# Reading a minibinder interface on RecX

The surface of RecX that this binder covers is made mostly of helices and the short loops between them. It mixes charged and polar side chains, many of them arginines, with leucines, alanines and tyrosines. The target is the regulatory protein RecX from Acidihalobacter, possibly a single domain of it, and the binder is a 66-residue minibinder with three helices.

Target sequence: MGSDSSPRDVALRLLAQREHSFAELRVKLAGRGFSETETMATLAALADAGLQSDARYAEVYVRSRAGRSYGPLRIRAELRQRGVDAQCIDTALADHDEDWDAIARAHYRRHFGGRPPRDYTERAKRLRHMQQRGFDMQTLRTLTDIGDAAEDD

Starting binder sequence: SENARILAFAESSLAAGGEVDEDVKDDEDDEIFAPDLGLPPGSTFQQRYKARAKQLIERYLRHQQQ

Folding the sequences together gives this model.
């Protein structure tokens, strides 16, 4: 297409929609047919100007996914897949306000109806669900303590 | 000149009430990032785009003070 849009203009329009990771913009600009050299120069300039930021991207992503009751291990895997480096991810997860254990407990109560598990098999399935949402072993131990009384009734 | 282009883009985005480049809409991640804009649930794409364009301007201006 004989568009007048430069890679900078396309990237600015994308950033005006929402935060993007550096890697995400690289893929989108490549998909629009811009060369790798031009794309990398464009994105470096936008990052230097503070208009693109993997740190802000990760911070917002963590807040959104935590609000949907995903745990830090899953959020880390998702951000890594989106091309955010490990230090940015670690900082975003550590700086998140909400207690990850509290998020896990609220989700557990809501999802399983507040009823104790009937037997060890149901308890294991519940813990696997929480693990798949990305909560770590220390958090899962806390939930296990809550569930131990269920077997007597 | 670079500053003027960024400000013109941002002003156009804020004033447009309208036209967003077809190449940049319908991004599925908009829902993930929408709550950071301070808008209520169910906000329209145009409302989110305008709020985000304002954030972009503020960040650009803040960067220029460094």
């Amino acid at each position: 297409m004989g568009s007048d849009s430069s890679p900078r203009d396309v990237a600015l329009r994308l950033l005006a929609q929402r935060e993007h990771s550096f890697a995400e913009l690289r893929v989108k600009l490549a998909g629009r047919g811009f060369s790798e050299t031009e794309t990398m120069a464009t994105l470096a300039a936008l990052a230097d100007a503070g208009l693109q930021s993997d740190a802000r991207y990760a911070e917002v992503y963590v807040r959104s996914r935590a609000g949907r009751s995903y745990g830090p291990l899953r959020i880390r895997a998702e951000l890594r897949q989106r091309g955010v480096d490990a230090q940015c991810i670690d900082t975003a997860l550590a700086d998140h306000d909400e207690d990850w254990d509290a998020i896990a407990r609220a989700h557990y109560r809501r999802h399983f109806g507040g009823r104790p598990p009937r037997d060890y098999t149901e308890r294991a399935k519940r813990l696997r669900h929480m693990q798949q949402r990305g909560f770590d072993m220390q958090t899962l131990r806390t939930l296990t303590d809550i569930g131990d009384a269920a077997e007597d009734d | 000149s670079e500053n003027a282009r960024i400000l013109a883009f941002a002003e156009s985005s804020l004033a447009a009430g309208g036209e967003v480049d077809e190449d940049v809409k319908d991004d599925e991640d908009d829902e993930i990032f929408a709550p950071d804009l301070g808008l209520p649930p169910g906000s329209t794409f145009q409302q989110r785009y305008k709020a985000r364009a304002k954030q972009l301007i503020e960040r650009y201006l803040r960067h220029q003070q460094q």

Every structure and every effect on binding described here comes from computation, not from experiment. Each round makes one or two edits to the binder and compares the result with the running best, which at first is the starting design.

## Helices 3 and 1 of the binder

Round 1 changes tyrosine 60 to leucine, in helix 3, and the variant outperforms the starting design in silico. The starting binder cannot be placed reliably on RecX, so there are no tyrosine contacts to compare. The new leucine only grazes target Leu51. A smaller aliphatic side chain may suit that hydrophobic neighbour, though so light a contact hardly explains the gain. Leu60 is carried forward.

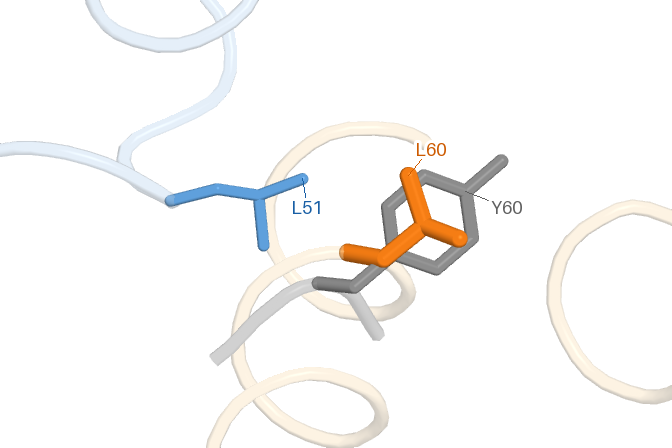
Tyrosine 60 to leucine beside target Leu51, with the old side chain in gray, the new one in orange and the target in blue. Here and below, any dashes link polar atoms that lie close in one sampled model; the description keeps to bonds found in a majority of the models.

Round 2 combines phenylalanine 9 to leucine, in helix 1, with glutamate 22 to aspartate, in the following loop. The pair is predicted to be damaging and is dropped. Binder Phe9 rests against target Arg13, the leucine meets both Arg13 and Asp9, and position 22 makes no lasting contact in either form. Elsewhere, binder Glu31 gains a salt bridge to target Arg68, while binder Ile6 leaves target Leu12. That lost hydrophobic packing may matter, but neither edit can be singled out.

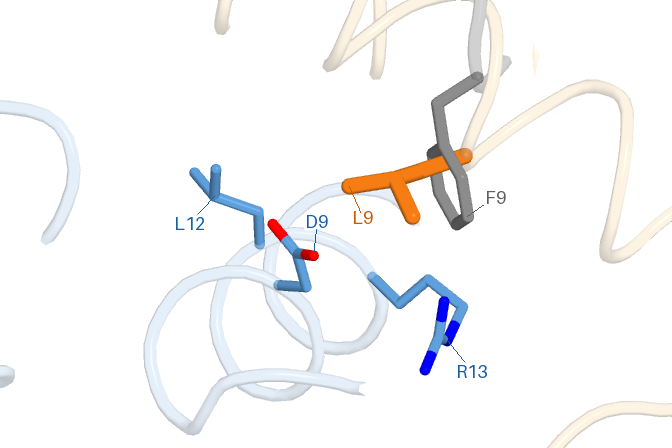
Phenylalanine 9 to leucine, with target Asp9, Leu12 and Arg13.

In round 3, alanine 53 to leucine underperforms in silico. The alanine, in helix 3, just reaches target Ala16, and with leucine the binder no longer has a dependable modelled position. The extra bulk may be hard to accommodate in this particular sequence, but there are no new contacts to check that against. The running best is unchanged.

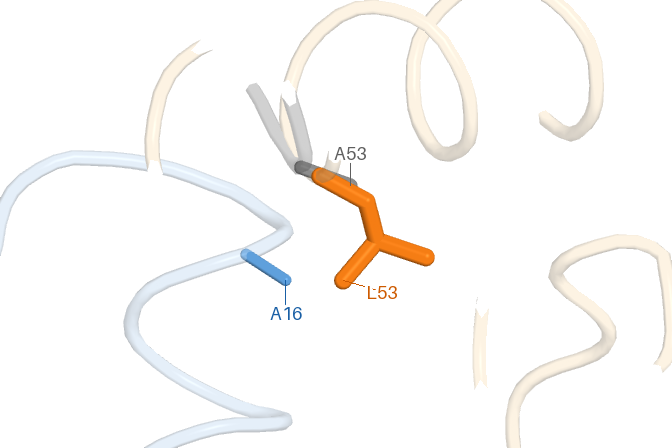
Alanine 53 to leucine, next to target Ala16.

## Around the target's Arg13 to Glu19 stretch

Round 4 changes aspartate 21 to glutamate and arginine 52 to lysine, a combination predicted to be damaging. In the running best, binder Asp21 forms a salt bridge from the loop to target Arg13. Binder Arg52, in helix 3, pairs with target Glu19, lies against target Ala16 and hydrogen-bonds to the backbone of target Leu15. The variant has no trustworthy placement and is set aside. Both edits preserve charge, which suggests that reach or shape matters at one or both sites.

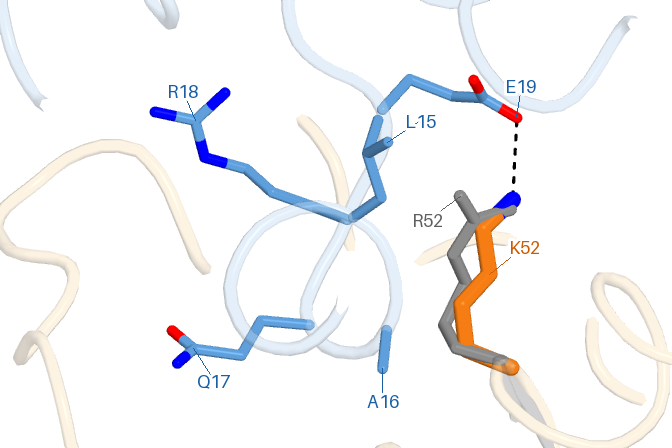
Arginine 52 to lysine, with target Leu15 through Glu19.

Aspartate 26 to glutamate, the loop edit of round 5, is predicted to be tolerated, with no clear change. Either side chain merely brushes target Gln17. Binder Asp30 gains a hydrogen bond to that glutamine while binder Phe33 loses its packing with target Tyr61, and these shifts may cancel. The running best keeps aspartate.

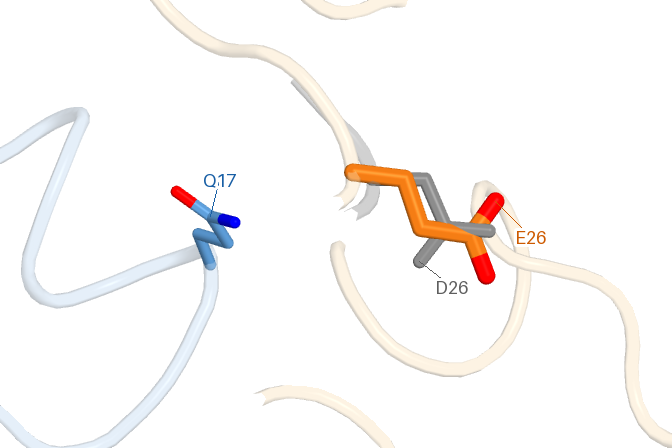
Aspartate 26 to glutamate, near target Gln17.

Round 6 pairs phenylalanine 33 to arginine with tyrosine 49 to asparagine, and underperforms in silico by a wide margin. Binder Phe33, in helix 2, sits among target Arg18, Glu19, Tyr57, Val60 and Tyr61, while binder Tyr49, in helix 3, covers target Ala16 and Gln17. With both rings replaced by polar groups, no reliable complex emerges. Loss of broad packing surfaces is a likely cause, although each edit's share is unknown. Both aromatic residues stay.

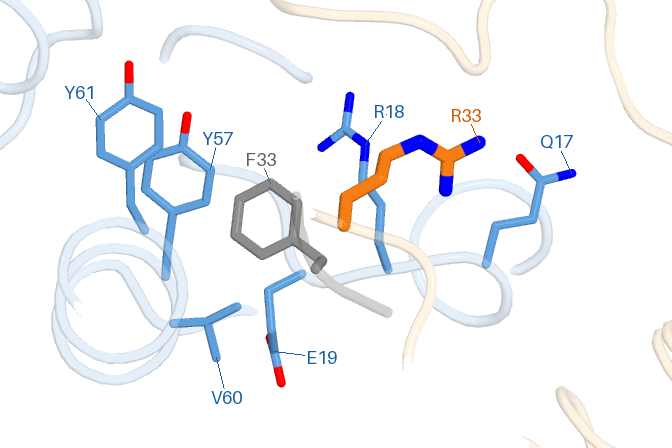
Phenylalanine 33 to arginine, among target Gln17, Arg18, Glu19, Tyr57, Val60 and Tyr61.

Round 7 brings aspartate 21 to proline together with alanine 53 to leucine, and the pair is predicted to be advantageous. Binder Pro21 packs against target Arg13 in place of the old salt bridge, and binder Leu53 makes fuller contact with target Ala16 than alanine does. Binder Asp30 now engages target Gln17 and Arg18, and binder Ile6 reaches target Arg8, though binder Arg52 loses some contacts.

The same leucine is unfavorable alone in round 3, so the proline changes the result. Its ring restricts the backbone and may set the loop in a way that lets the leucine fit, but proline is not tested alone. Both edits are carried forward.

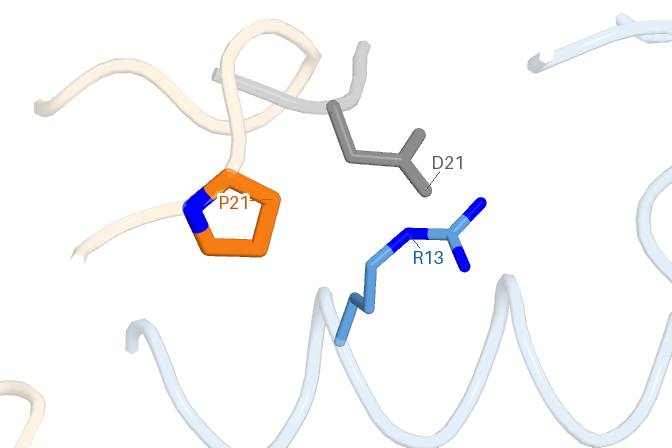
Aspartate 21 to proline beside target Arg13, with the old binder laid onto the new pose.

## The flanks of the interface

In round 8, arginine 59 to asparagine underperforms in silico. This helix 3 arginine forms a salt bridge with target Glu19 and lies along target Arg56, despite their shared charge. The shorter, neutral asparagine only skims target Gly50, Leu51 and Arg56. The lost charge pair and packing probably outweigh gains elsewhere, which include a salt bridge from binder Asp27 to target Lys28. The binder keeps Arg59.

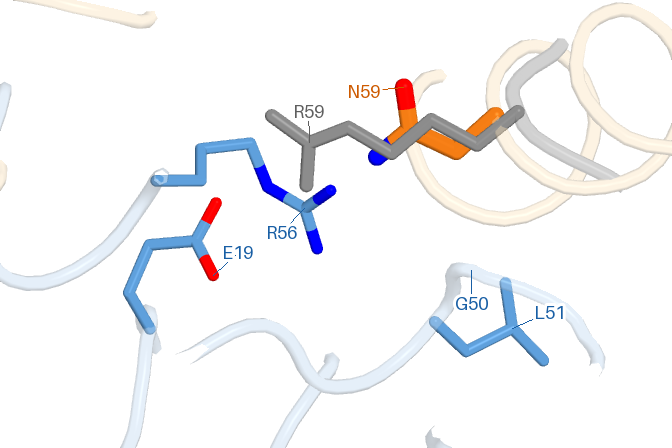
Arginine 59 to asparagine, with target Glu19, Gly50, Leu51 and Arg56.

Round 9 repeats aspartate 26 to glutamate, which now outperforms the running best in silico. The residue still only brushes target Gln17, and binder Asp30 loses its salt bridge to target Arg18, so the contacts do not explain the gain. Set beside round 5, the result suggests that an edit's effect can depend on the rest of the sequence. Glu26 is carried forward.

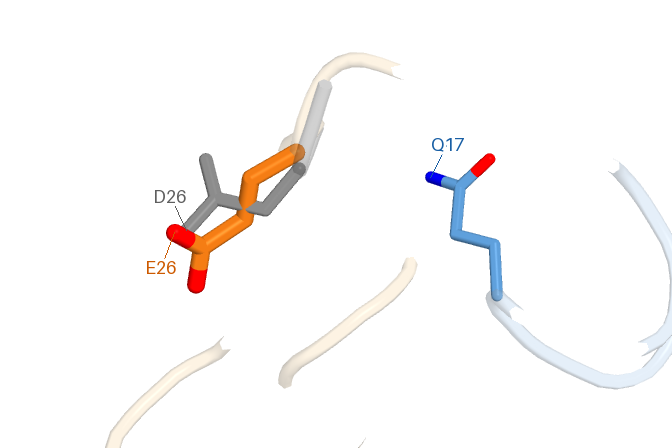
Aspartate 26 to glutamate, shown with target Gln17.

Alanine 10 to leucine, in round 10, is predicted to be advantageous. The helix 1 alanine has no persistent contact with RecX, whereas leucine reaches target Leu12, plausibly burying more nonpolar surface. Binder Tyr49 and Arg52 also gain hydrogen bonds to the target backbone, at Arg13 and Leu15 respectively, while binder Ile6 loses contact with target Leu51. Leu10 joins the running best.

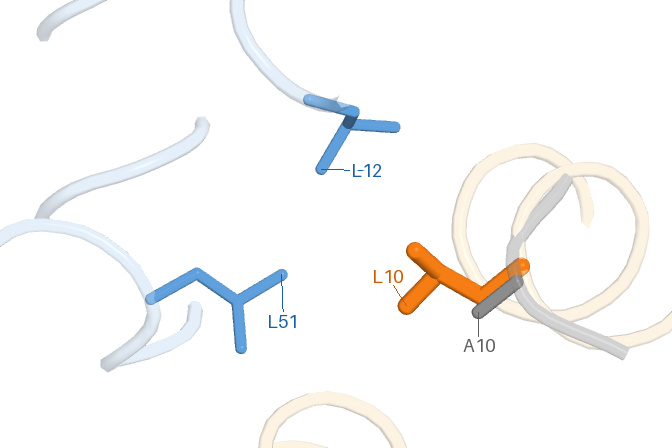
Alanine 10 to leucine, with target Leu12 and Leu51.

## Helix 2 of the binder and the loop before it

Round 11 makes the single edit phenylalanine 33 to arginine, which is predicted to be damaging. The ring is nestled against target Arg18, Glu19, Tyr57 and Val60, but the arginine retains only a faint contact with Arg18. A flexible cation seems a poor match for a partly hydrophobic site bordered by another arginine. Binder Asp29 also loses its salt bridge to target Arg18. This round isolates the value of Phe33, which the binder keeps.

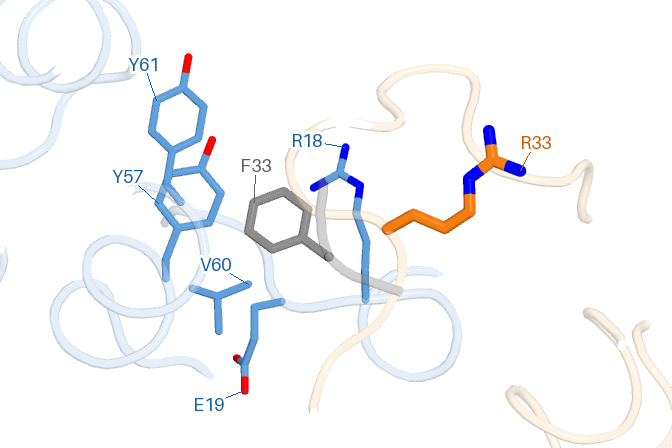
Phenylalanine 33 to arginine, with target Arg18, Glu19, Tyr57, Val60 and Tyr61.

In round 12, aspartate 29 to glutamine is predicted to be tolerated, leaving the design about level. The helix 2 aspartate forms salt bridges with target Arg18 and Arg82 but lies near the negative target Glu24. Glutamine still packs against Arg18 and hydrogen-bonds to Arg82. Relief of repulsion, and a new salt bridge from binder Asp30 to target Arg18, may offset the lost attraction. The edit is not adopted.

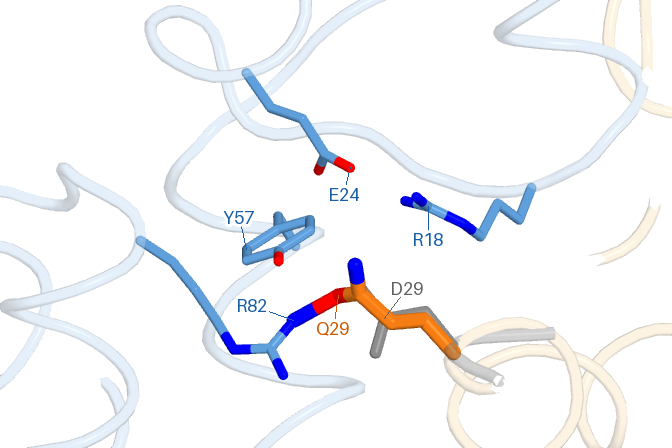
Aspartate 29 to glutamine, among target Arg18, Glu24, Tyr57 and Arg82.

Round 13 joins glutamate 26 to arginine with aspartate 29 to proline, and the variant underperforms in silico. Binder position 26 loses its light contact with target Gln17. The proline rests on target Gln17 and Arg18 but forms neither of the aspartate's salt bridges, and the binder's hydrogen bonds to Gln17 rearrange. Removing negative charge near the target's arginines could be responsible, as could proline's constraint on helix 2. Neither edit is kept.

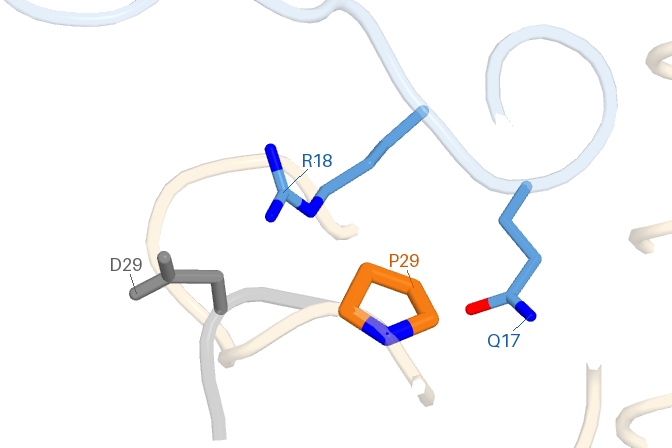
Aspartate 29 to proline near target Gln17 and Arg18, with the old binder superimposed on the new pose.

Round 14 changes isoleucine 32 to valine and leucine 60 to methionine, with essentially no net effect in silico. In helix 2, valine preserves both the packing against target Tyr61 and the backbone hydrogen bond to target Ser64. In helix 3, methionine keeps the leucine's present packing against target Leu51 and adds target Ala49. These similar hydrophobic side chains appear to do much the same work, and the running best stands.

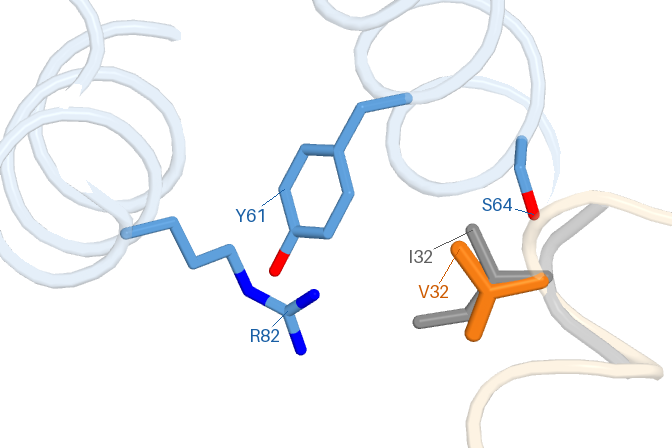
Isoleucine 32 to valine, with target Tyr61, Ser64 and Arg82.

Valine 24 to asparagine, in round 15, is predicted to be damaging. The loop valine lies against target Arg13 and Gln17, whereas asparagine finds no stable partner. Its neighbours let go too: binder Asp23 loses its links to target Arg13 and Arg32, and binder Lys25 its backbone hydrogen bond to target Gln17. The valine, which is retained, may hold the loop in place by packing against the nonpolar stems of polar side chains.

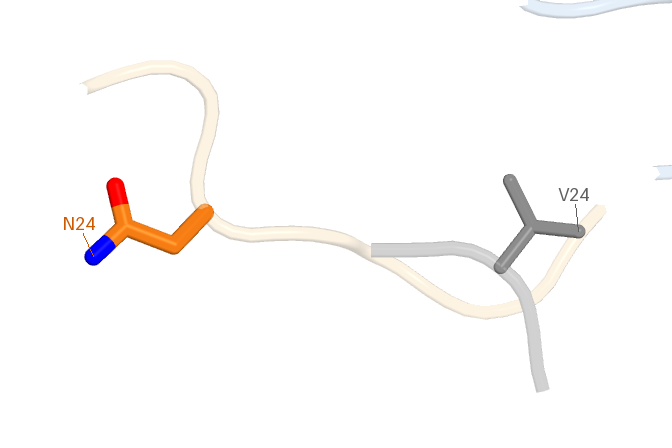
Valine 24 to asparagine, with the old binder laid onto the new pose and no target residue close enough to draw.

Round 16 combines aspartate 23 to methionine with aspartate 29 to glutamine, and it underperforms in silico. Methionine lies across target Val10, Arg13 and Leu14, but gives up the loop's salt bridge to Arg13 and its backbone hydrogen bond to target Arg32. Binder Gln29 makes the same contacts as in round 12, where it is neutral on the same running best. The cost therefore probably comes from position 23, where added packing seems not to replace the polar links. Both aspartates stay.

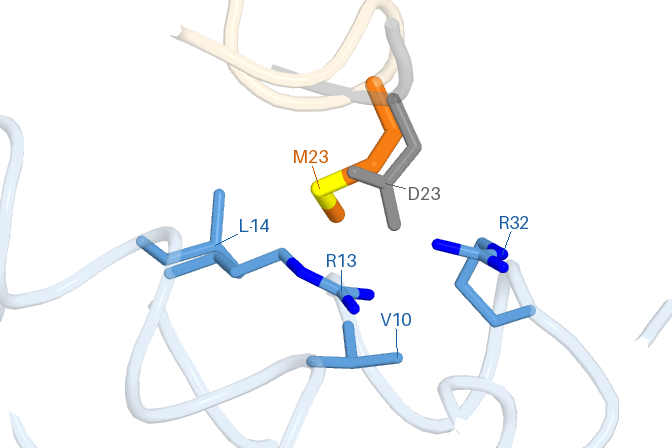
Aspartate 23 to methionine, with target Val10, Arg13, Leu14 and Arg32.

## The rim of the interface

In round 17, histidine 63 to asparagine is predicted to be tolerated, without clear benefit. Both residues hydrogen-bond from helix 3 to the backbone of target Asp48 and touch target Ala49. Asparagine trades packing against target Gly50 for a hydrogen bond to the Ala49 backbone, while binder Leu10 slips off target Leu12. Either polar side chain seems able to serve this exposed backbone, and histidine remains.

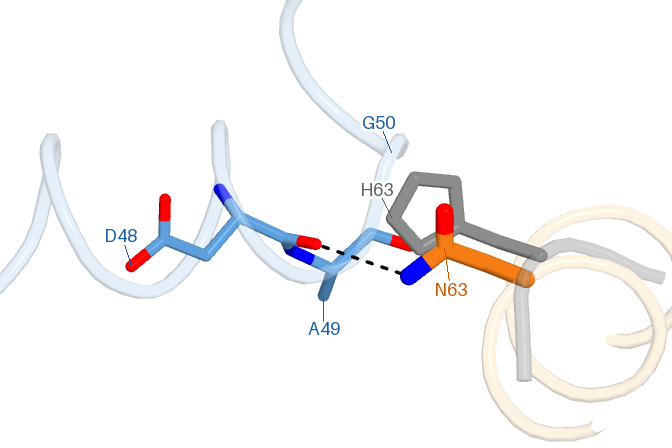
Histidine 63 to asparagine, beside target Asp48, Ala49 and Gly50.

Round 18 changes phenylalanine 9 to lysine and comes out about even in silico. The helix 1 ring covers target Asp9, Leu12 and Arg13. Lysine packs against the first two and forms a salt bridge with the aspartate. That charge pair may compensate for the lost contact with target Arg13 and for binder Leu10 leaving target Leu12. The running best keeps phenylalanine.

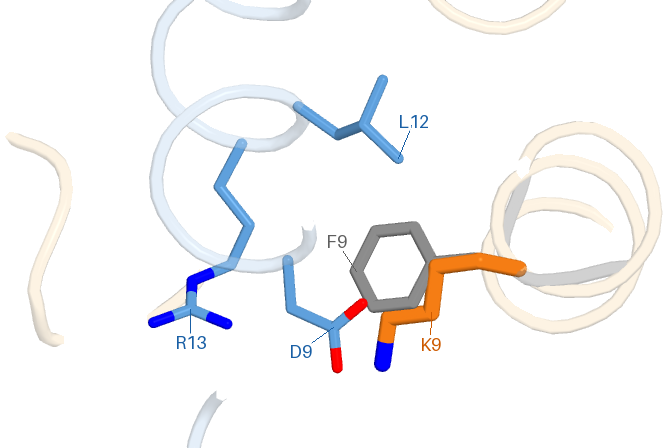
Phenylalanine 9 to lysine, with target Asp9, Leu12 and Arg13.

Glutamate 26 to proline, in round 19, is predicted to be tolerated, with little change either way. Like glutamate, proline only grazes target Gln17, and binder Asp30 regains a salt bridge to target Arg18. Negative charge thus appears dispensable at this loop position. The edit is not carried forward.

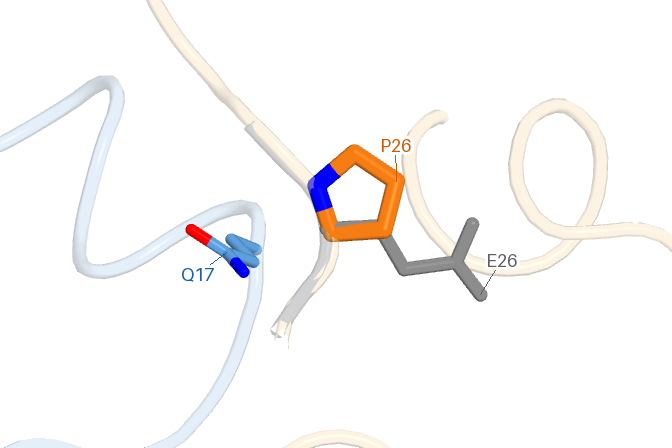
Glutamate 26 to proline, near target Gln17.

## The whole interface

The best design overall is the one from round 10, which far outperforms the start in silico. It carries alanine 10 to leucine, aspartate 21 to proline, aspartate 26 to glutamate, alanine 53 to leucine and tyrosine 60 to leucine.

Best binder sequence: SENARILAFLESSLAAGGEVPEDVKEDEDDEIFAPDLGLPPGSTFQQRYKARLKQLIERLLRHQQQ

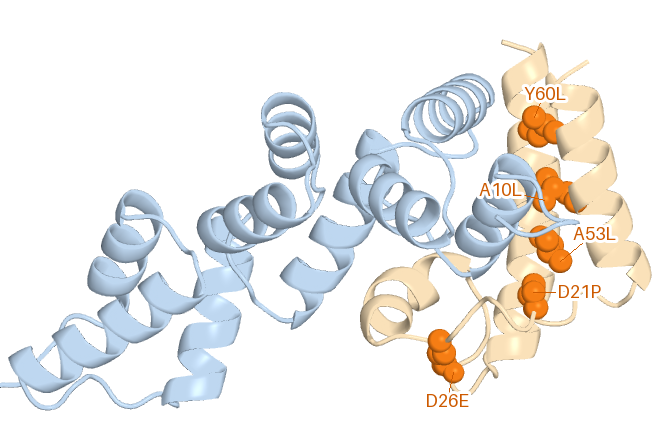
The whole complex, with RecX in pale blue, the binder in pale orange and the side chains that differ from the start as orange spheres.

The predictions favor a binder that lays nonpolar side chains along the target's Leu12 to Glu19 stretch and the surfaces beside it. Single edits support phenylalanine at binder position 33 against target Tyr57 and Val60, valine at 24 against target Arg13 and Gln17, and leucine at 10 against target Leu12. Beside target Leu51, binder position 60 favors leucine over tyrosine, and methionine appears acceptable. Binder Pro21 and Leu53 are supported only as a pair. Binder Tyr49 and Arg52 cover target Ala16 and hydrogen-bond to the nearby backbone, although neither is tested alone.

Around this packing, the predictions favor well-placed charges: arginine at binder position 59 for target Glu19, and probably aspartate at 23 for target Arg13. There is more freedom at binder position 9 (phenylalanine or lysine), 29 (aspartate or glutamine), 32 (isoleucine or valine), 63 (histidine or asparagine) and 26 (glutamate or proline).

The predictions argue against the polar replacements tried for binder Phe33 and Val24, a short neutral residue at 59, and leucine at 53 without the accompanying proline. They also counsel caution about trading the acidic residues of the loop and helix 2 for nonpolar or positive ones, since that segment of the binder faces an arginine-rich part of RecX.